# Mutating an antibody Fv against a phage tail assembly protein

Target, a phage tail assembly protein: MKESIQEIKLSEPLQFGTERIETLTFRKAKAKDFREMPITPNVGDLLNVAAKLTAQPYSVIDMLSPKDMAEVMKILGELMGDGPETGVKL

Starting antibody Fv: VH: EVQLLESGGRLVQPGGSLTLSCAASGFTFSDYDMSWLRQAPGKGLEWVSGITGIDGSAYYAASVKGRFTISRDNSKNTLYLQMNSLTADDTAVYYCAKMKHSARFLYYFDYWGQGTLVTVSS VL: DIQMTQSPSTLSASVGDRVNITCRASQSVFFFLAWYQQKPGKAPKFLMYKASTLATGVPSRFSGSGSGTEFTLTISSLQPDDFATYYCQHGLVAPPTFGQGTKVEIK

Co-folded model of the target and the binder:
Amino acid sequence: MKESIQEIKLSEPLQFGTERIETLTFRKAKAKDFREMPITPNVGDLLNVAAKLTAQPYSVIDMLSPKDMAEVMKILGELMGDGPETGVKL
Amino acid sequence: EVQLLESGGRLVQPGGSLTLSCAASGFTFSDYDMSWLRQAPGKGLEWVSGITGIDGSAYYAASVKGRFTISRDNSKNTLYLQMNSLTADDTAVYYCAKMKHSARFLYYFDYWGQGTLVTVSS
Amino acid sequence: DIQMTQSPSTLSASVGDRVNITCRASQSVFFFLAWYQQKPGKAPKFLMYKASTLATGVPSRFSGSGSGTEFTLTISSLQPDDFATYYCQHGLVAPPTFGQGTKVEIK
């Protein structure tokens, strides 16, 4: 059985309240995760999806270092790039 | 085979109006966002407008907002661009393009039509 | 809007040469970058996306690298079919914008 969950070890661990956050774990995306996206999303809207997929508050996502942010965006781009193939019959 | 074929480009006077059409085939048209792009003679590429597949929501480049209207008829597999208040700056080859993903925030254009020329000149 | 700047504007090369084309974004576009190839009188052809992923049917002599604000398209051994104009384009947010193009000419 293969897991499609992806994990990032943070290069700069975060402190959120009394909790130290050293990794982010992404679950598989579902259509509902994109339901509230505006017609023309901005970077903040993409980060809201990242918060949903990692089960983290947006405020945690806002504390990411530039290096860790880039890795989050890379994973998000891979997860969103798995849409249906062109030409598939129904 | 994905195919896109634009039509309707012609010579128009400044201030005039024109509707472009794009006939699509080879994919489930209603599943995908579509765009119009343009290229002025000897110049680079400019995105003009997009329309979502999921609910037909339209969005526009600032240079055409309020003057151009993008629409689609999924029963006819056809994309449209209504152009009003045309100026010389609108002279270009107009391309119909399919977006690669159904997600509205990944703006990649994997198939293009051959283009239709719009010339705005007195 | 995010500005995309390509260099060089024109490049003269011979068949078999290694060719590099650079694309710079005015702000980070992360990995959301595409490349297109356009021959005179033809529509652009989708070449590459996510900075380094080849589109279907694109020969392996094409490769891409970079992230953030700096990107490179490489043709490892230029073939006669590769003389064309190349455009980079960010796909991060609307409006998606294009570089001004790099024309690869026969020497």

The site combines target helices carrying Phe34, Val43, Leu46 and Ala70 to Met80 with a loop running from Met37 to Asn42. Heavy CDR-H3 lies against a hydrophobic patch around target Met80, heavy CDR-H2 meets the loop, and light CDR-L1 lays phenylalanines along target Ala70 to Gly77.

Antibody residues are labelled heavy or light and numbered sequentially along each chain. All structures and binding changes here are computed, not measured in a laboratory.

## Step 1: light p.Phe31Tyr/p.Phe32Tyr

What happens when two CDR-L1 rings gain hydroxyls?

Result: Computed binding goes up. Light Tyr31 still rests on target Lys74, while light Tyr32 stays against Gly77 and adds hydrogen bonds to the Met73 and Gly77 backbone. Adding bonds without losing packing plausibly helps, though neither mutation is tested alone. Both enter the working design.

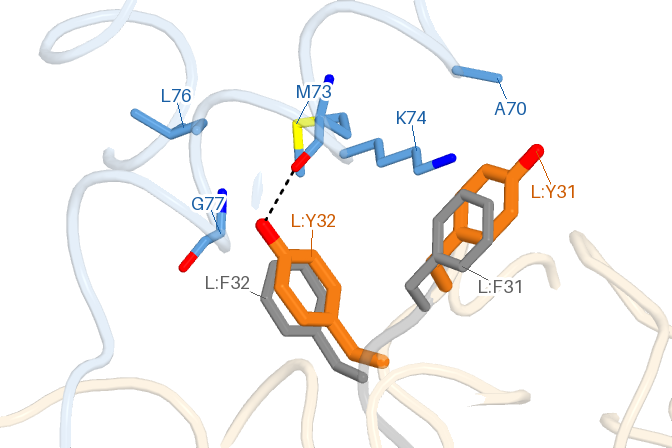
Light p.Phe31Tyr/p.Phe32Tyr near target Met73, Lys74 and Gly77, with old side chains gray, new ones orange and target residues blue. Here and below, any dashes link polar atoms that lie close in one sampled model; the discussion ignores those that don't recur across predictions.

## Step 2: heavy p.Tyr32Arg/p.Ser57Val

How do a positive charge in CDR-H1 and a nonpolar branch in CDR-H2 fare?

Result: Computed binding goes down, so neither is kept. Heavy Tyr32 only grazes target Pro84, whereas arginine hydrogen-bonds to Thr86. Heavy Val57 meets target Ile39, as the serine does. These contacts do not explain the loss.

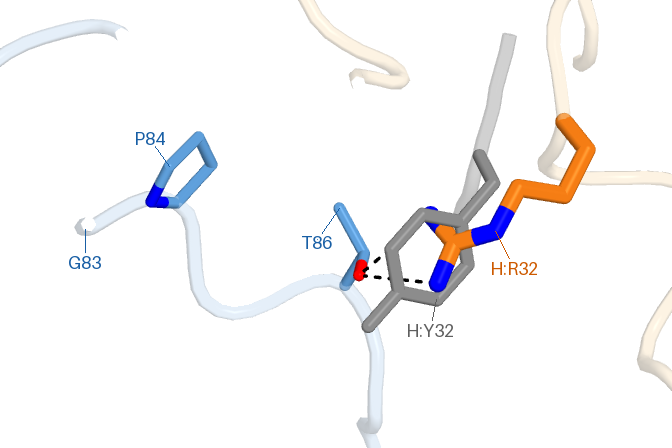
Heavy p.Tyr32Arg near target Gly83, Pro84 and Thr86.

## Step 3: heavy p.Arg104Phe / light p.Phe30Tyr/p.Thr56Asn

What follows when a ring replaces the CDR-H3 arginine, alongside two modest light changes?

Result: Computed binding holds about level, and the working design stays. Heavy Arg104 hydrogen-bonds to the backbone of target Met37 and Pro38; phenylalanine leans on Phe34 instead. Light residue 30 keeps target Met73 and trades Met69 for Ala70, while light residue 56 loses its hydrogen bond to Glu85. New packing may offset the lost bonds.

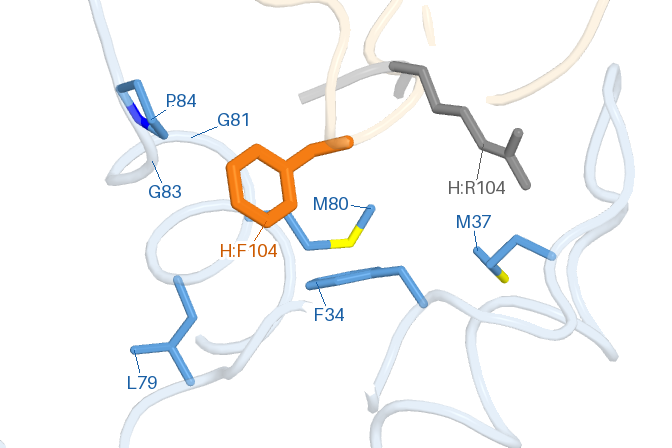
Heavy p.Arg104Phe near target Phe34, Met37 and Met80.

## Step 4: heavy p.Leu106Phe / light p.Tyr32Phe/p.Tyr49Asn

What comes of enlarging a CDR-H3 side chain, restoring light Phe32 and shrinking a framework residue?

Result: Computed binding rises, and all three are carried forward. Heavy Leu106 contacts target Met80, but phenylalanine also reaches Leu46 and Gly77. Light Phe32 gives up its hydrogen bonds yet lies against target Met73 and Gly77, and light residue 49 loses a faint contact with Glu85. Fuller coverage of the hydrophobic patch is a likely, but not isolated, cause.

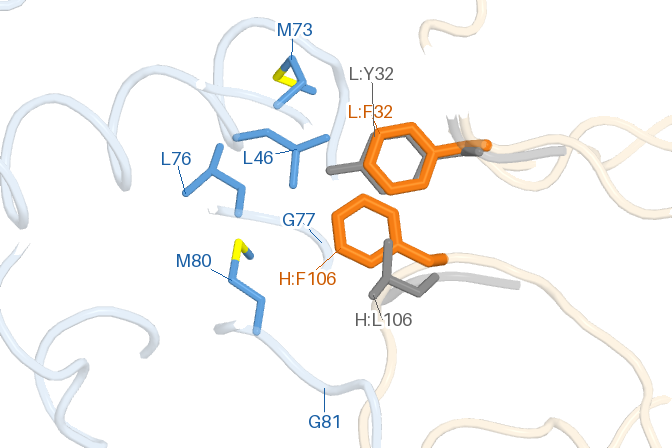
Heavy p.Leu106Phe / light p.Tyr32Phe near target Leu46, Met73, Gly77 and Met80.

## Step 5: heavy p.Lys100Leu/p.His101Gln

What is the effect of removing a CDR-H3 charge and placing an amide next door?

Result: Computed binding goes up, and both join the working design. Heavy Lys100 brushes target Gly83, while leucine has no lasting contact. Heavy Gln101 stays against target Gly81 and Asp82 but lacks the histidine's hydrogen bond to the Gly81 backbone. The contacts leave this gain unexplained.

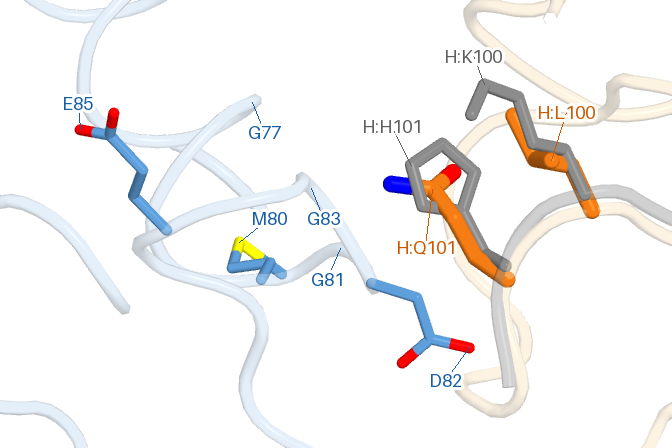
Heavy p.Lys100Leu/p.His101Gln near target Gly81, Asp82 and Gly83.

## Step 6: heavy p.Tyr32Gln/p.Phe106Leu

What if two heavy rings become glutamine and leucine?

Result: Computed binding drops sharply, and the pair is discarded. The variant cannot be placed reliably, so its contacts are unknown. In the working design, heavy Tyr32 skims target Lys89, and heavy Phe106 spans Leu46, Gly77 and Met80. Losing that span may hurt, but earlier designs dock with heavy Leu106, so the glutamine may contribute.

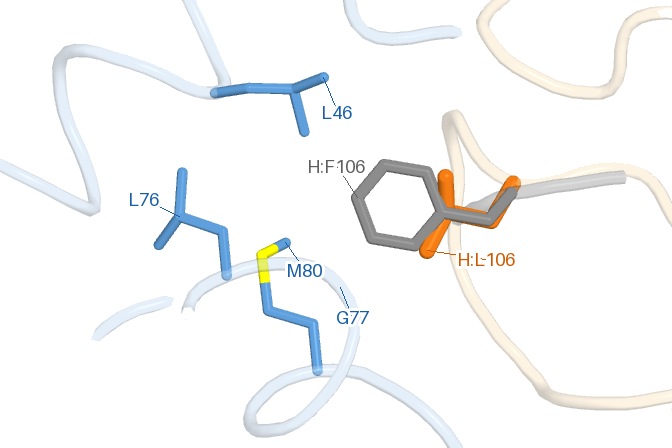
Heavy p.Phe106Leu, laid onto the earlier pose, near target Leu46, Gly77 and Met80.

## Step 7: heavy p.Arg104Ser/p.Tyr107Trp

How does CDR-H3 respond to one smaller and one larger side chain?

Result: Computed binding goes far down; neither is kept. No dependable complex emerges. Serine is probably too short for heavy Arg104's bonds to the target Met37 and Pro38 backbone. Tryptophan may crowd target Ile39 to Pro41, which heavy Tyr107 only brushes.

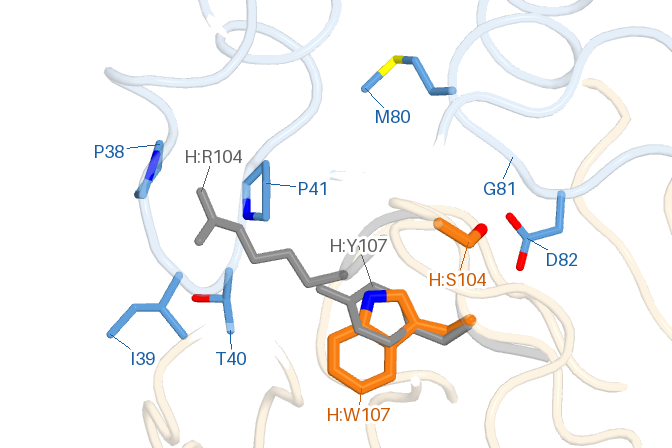
Heavy p.Arg104Ser/p.Tyr107Trp, laid onto the earlier pose, near target Pro38, Ile39, Thr40 and Pro41.

## Step 8: heavy p.Tyr32Leu / light p.Phe30Leu/p.Tyr31Leu

What does leucine do in place of three aromatic residues?

Result: Computed binding falls steeply, leaving the working design unchanged. The variant's placement is uncertain. Before mutation, light Phe30 covers target Met69, Ala70 and Met73, and light Tyr31 rests on Lys74 and hydrogen-bonds to its backbone. Leucines may cover this helix less well, though the loss of heavy Tyr32, near target Lys89, could also matter.

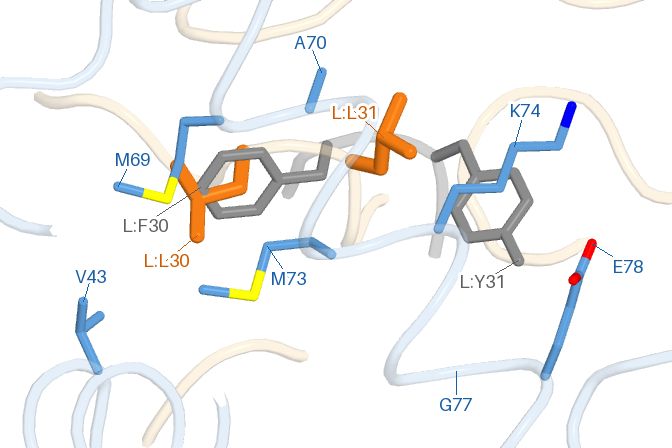
Light p.Phe30Leu/p.Tyr31Leu near target Met69, Ala70, Met73 and Lys74.

## Step 9: heavy p.Tyr107Arg / light p.Tyr31Glu

What happens when two tyrosines become charged residues?

Result: Computed binding goes down a long way, and both are dropped. Heavy Arg107 gains a hydrogen bond to the target Ile39 backbone. Light Glu31 still touches target Lys74 but loses the backbone bond. The antibody shifts, parting heavy Gln101 from target Gly81 and breaking heavy Arg104's bond to Pro38. These losses seem to outweigh the new bond.

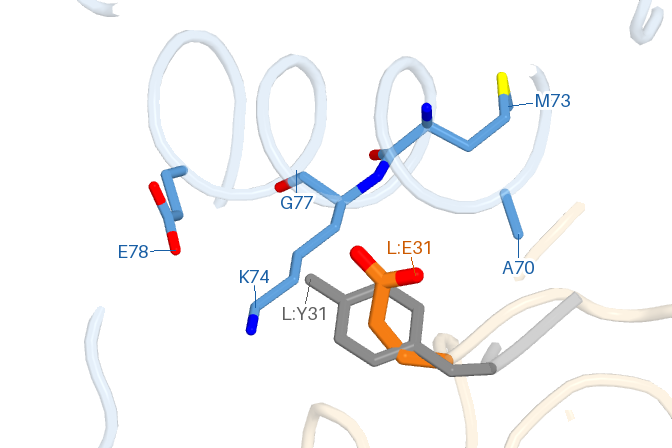
Light p.Tyr31Glu near target Lys74 and Glu78.

## Step 10: heavy p.Ala103Leu / light p.Phe30Leu

How does leucine fare in place of an alanine and a phenylalanine?

Result: There is a large fall in computed binding, so the working design stands. No trustworthy arrangement is predicted. Heavy Ala103 sits at the edge of target Met80 and Val88, where leucine might not fit, and light Leu30 may cover Met69, Ala70 and Met73 poorly. Either could be responsible.

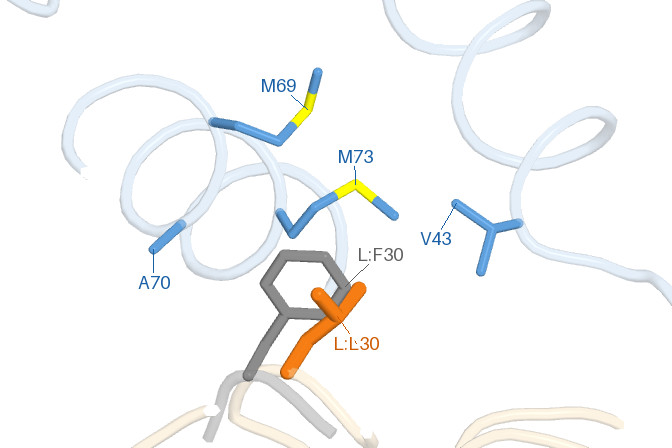
Light p.Phe30Leu near target Val43, Met69, Ala70 and Met73.

## Step 11: heavy p.Leu100Tyr/p.Tyr107Val

What if CDR-H3 gains a tyrosine at one position and gives one up at another?

Result: Computed binding drops heavily, and neither is retained. The variant finds no convincing placement. Heavy Leu100 has no stable target partner and heavy Tyr107 only grazes target Ile39 to Pro41, so direct contacts explain little. These residues may instead support the shape of CDR-H3.

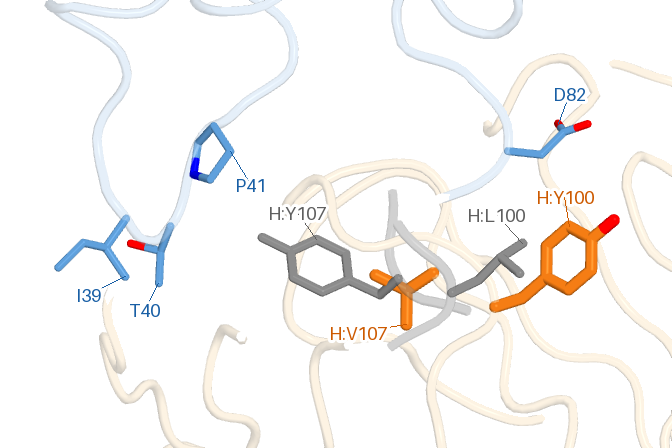
Heavy p.Leu100Tyr/p.Tyr107Val near target Ile39, Thr40, Pro41 and Asp82.

## Step 12: heavy p.Arg104Phe/p.Phe106Leu / light p.Tyr31Ile

What do three nonpolar substitutions at the interface bring?

Result: Computed binding goes sharply down, and the set is rejected. Its contacts cannot be read reliably. Gone are the side chains that bond to the target backbone at Met37, Pro38 and Lys74, along with the ring reaching Leu46. Heavy Phe104 and Leu106 coexist in step 3, so light Ile31 or the changed background may matter.

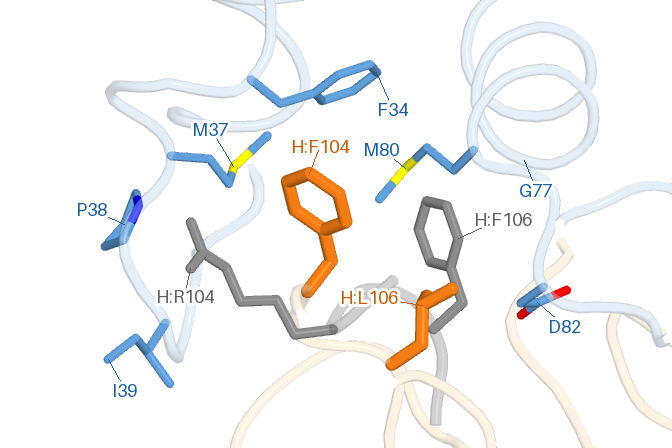
Heavy p.Arg104Phe/p.Phe106Leu near target Phe34, Met37, Pro38 and Met80.

## Step 13: heavy p.Tyr32Asp / light p.Ala94Ser

How do an acid in CDR-H1 and a hydroxyl in CDR-L3 affect the design?

Result: Computed binding goes down, and both are set aside. Heavy Asp32 loses the faint contact with target Lys89, while light Ser94 keeps Thr40. As the antibody repositions, heavy Ser102 gains a backbone-to-backbone bond with target Asp82, but heavy Arg104 loses its bonds to Met37 and Pro38, possibly a poor exchange.

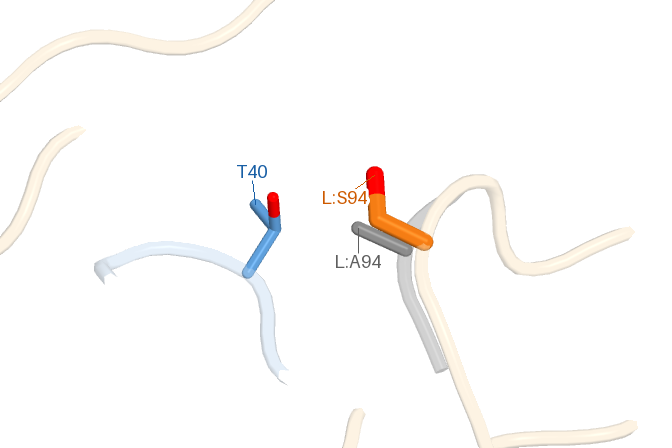
Light p.Ala94Ser beside target Thr40.

## Step 14: heavy p.Leu100His / light p.Phe30Thr/p.Leu92Glu

What follows when three hydrophobic residues turn polar?

Result: Computed binding falls far below that of the working design, which stays. No clear docking is predicted. Light Phe30 covers target Met69, Ala70 and Met73, and light Leu92 meets Val43; these nonpolar partners probably suit threonine and glutamate poorly. Heavy Leu100 makes no persistent contact, so any effect there may be indirect.

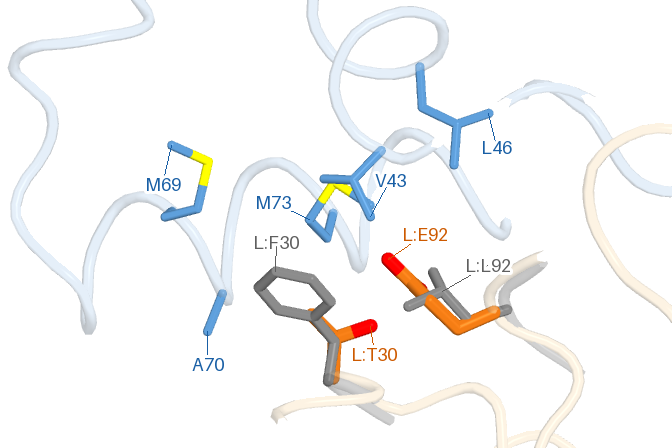
Light p.Phe30Thr/p.Leu92Glu, laid onto the earlier pose, near target Val43, Met69 and Met73.

## Step 15: heavy p.Arg104Gln/p.Phe106Met / light p.Phe30Leu

What if an arginine and two rings become smaller, neutral side chains?

Result: Computed binding drops greatly, and none is adopted. The predicted complex is too uncertain to interpret. Heavy Gln104 may fall short of the target Met37 and Pro38 backbone. Heavy Met106 and light Leu30 remain hydrophobic but lack flat rings, suggesting that shape matters around target Met80 and Met73.

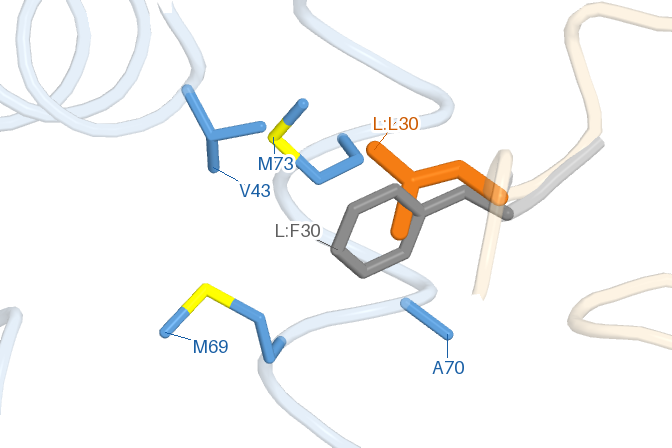
Light p.Phe30Leu, laid onto the earlier pose, near target Met69, Ala70 and Met73.

## Step 16: heavy p.Gln101Tyr/p.Arg104His

What do polar rings do in place of two flexible CDR-H3 side chains?

Result: Computed binding goes down, and neither is kept. Heavy Tyr101 preserves the contacts with target Gly81 and Asp82. Heavy His104 merely skims target Ile39 and Leu90, without arginine's bonds to Met37 and Pro38, which seems the likelier cost.

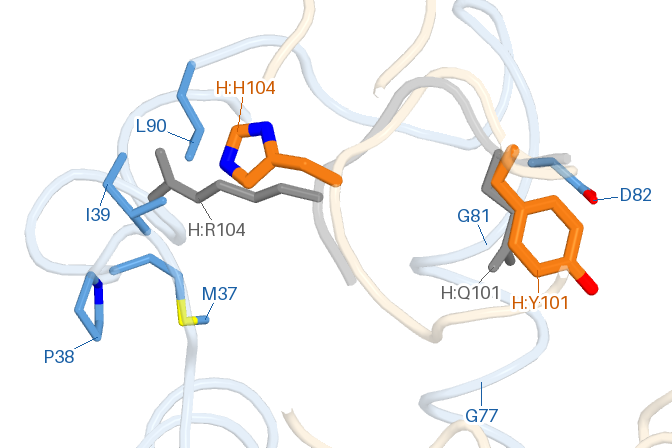
Heavy p.Gln101Tyr/p.Arg104His near target Met37, Pro38, Gly81 and Asp82.

## The final design

The best design comes from step 5 and carries heavy p.Lys100Leu/p.His101Gln/p.Leu106Phe and light p.Phe31Tyr/p.Tyr49Asn. Its computed binding is far above the starting design's, and its interface is predicted with confidence.

Final sequence: VH: EVQLLESGGRLVQPGGSLTLSCAASGFTFSDYDMSWLRQAPGKGLEWVSGITGIDGSAYYAASVKGRFTISRDNSKNTLYLQMNSLTADDTAVYYCAKMLQSARFFYYFDYWGQGTLVTVSS VL: DIQMTQSPSTLSASVGDRVNITCRASQSVFYFLAWYQQKPGKAPKFLMNKASTLATGVPSRFSGSGSGTEFTLTISSLQPDDFATYYCQHGLVAPPTFGQGTKVEIK

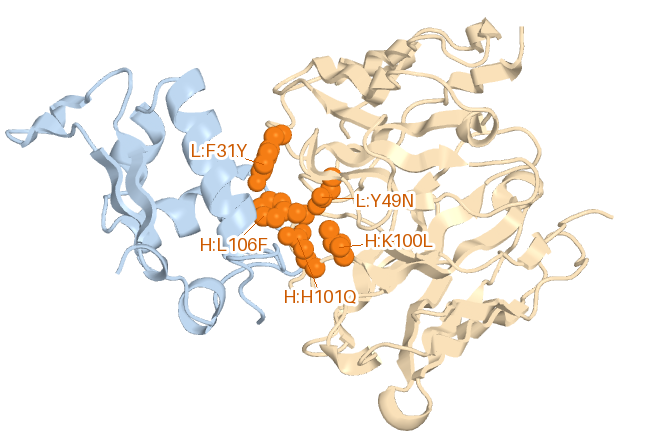
The final complex, with the target pale blue, the antibody pale orange and side chains that differ from the start as orange spheres.

## What this target wants

The predictions favor aromatic coverage of the target's hydrophobic surface. Heavy Phe105 lies against target Phe34, Met37, Pro41, Met80 and Leu90, and heavy Phe106 bridges Leu46, Gly77 and Met80. Light Phe30, Tyr31 and Phe32 line the target helix from Met69 to Gly77, with no hydroxyl needed at light position 32. Nonpolar light Leu92 covers target Val43.

The favored hydrogen bonds go to the target backbone, from heavy Arg104 to Met37 and Pro38 and from light Tyr31 to Lys74. Phenylalanine at heavy position 104 is tolerated in one combination, but every variant with serine, glutamine or histidine there does worse.

The predictions discourage trading interface rings for aliphatic or polar side chains, and putting an acid at light position 31 or 92. They also argue for keeping heavy Tyr32 and Tyr107, despite their slight contacts. Because every step combines mutations, these preferences are inferred from patterns and are not established for any single residue.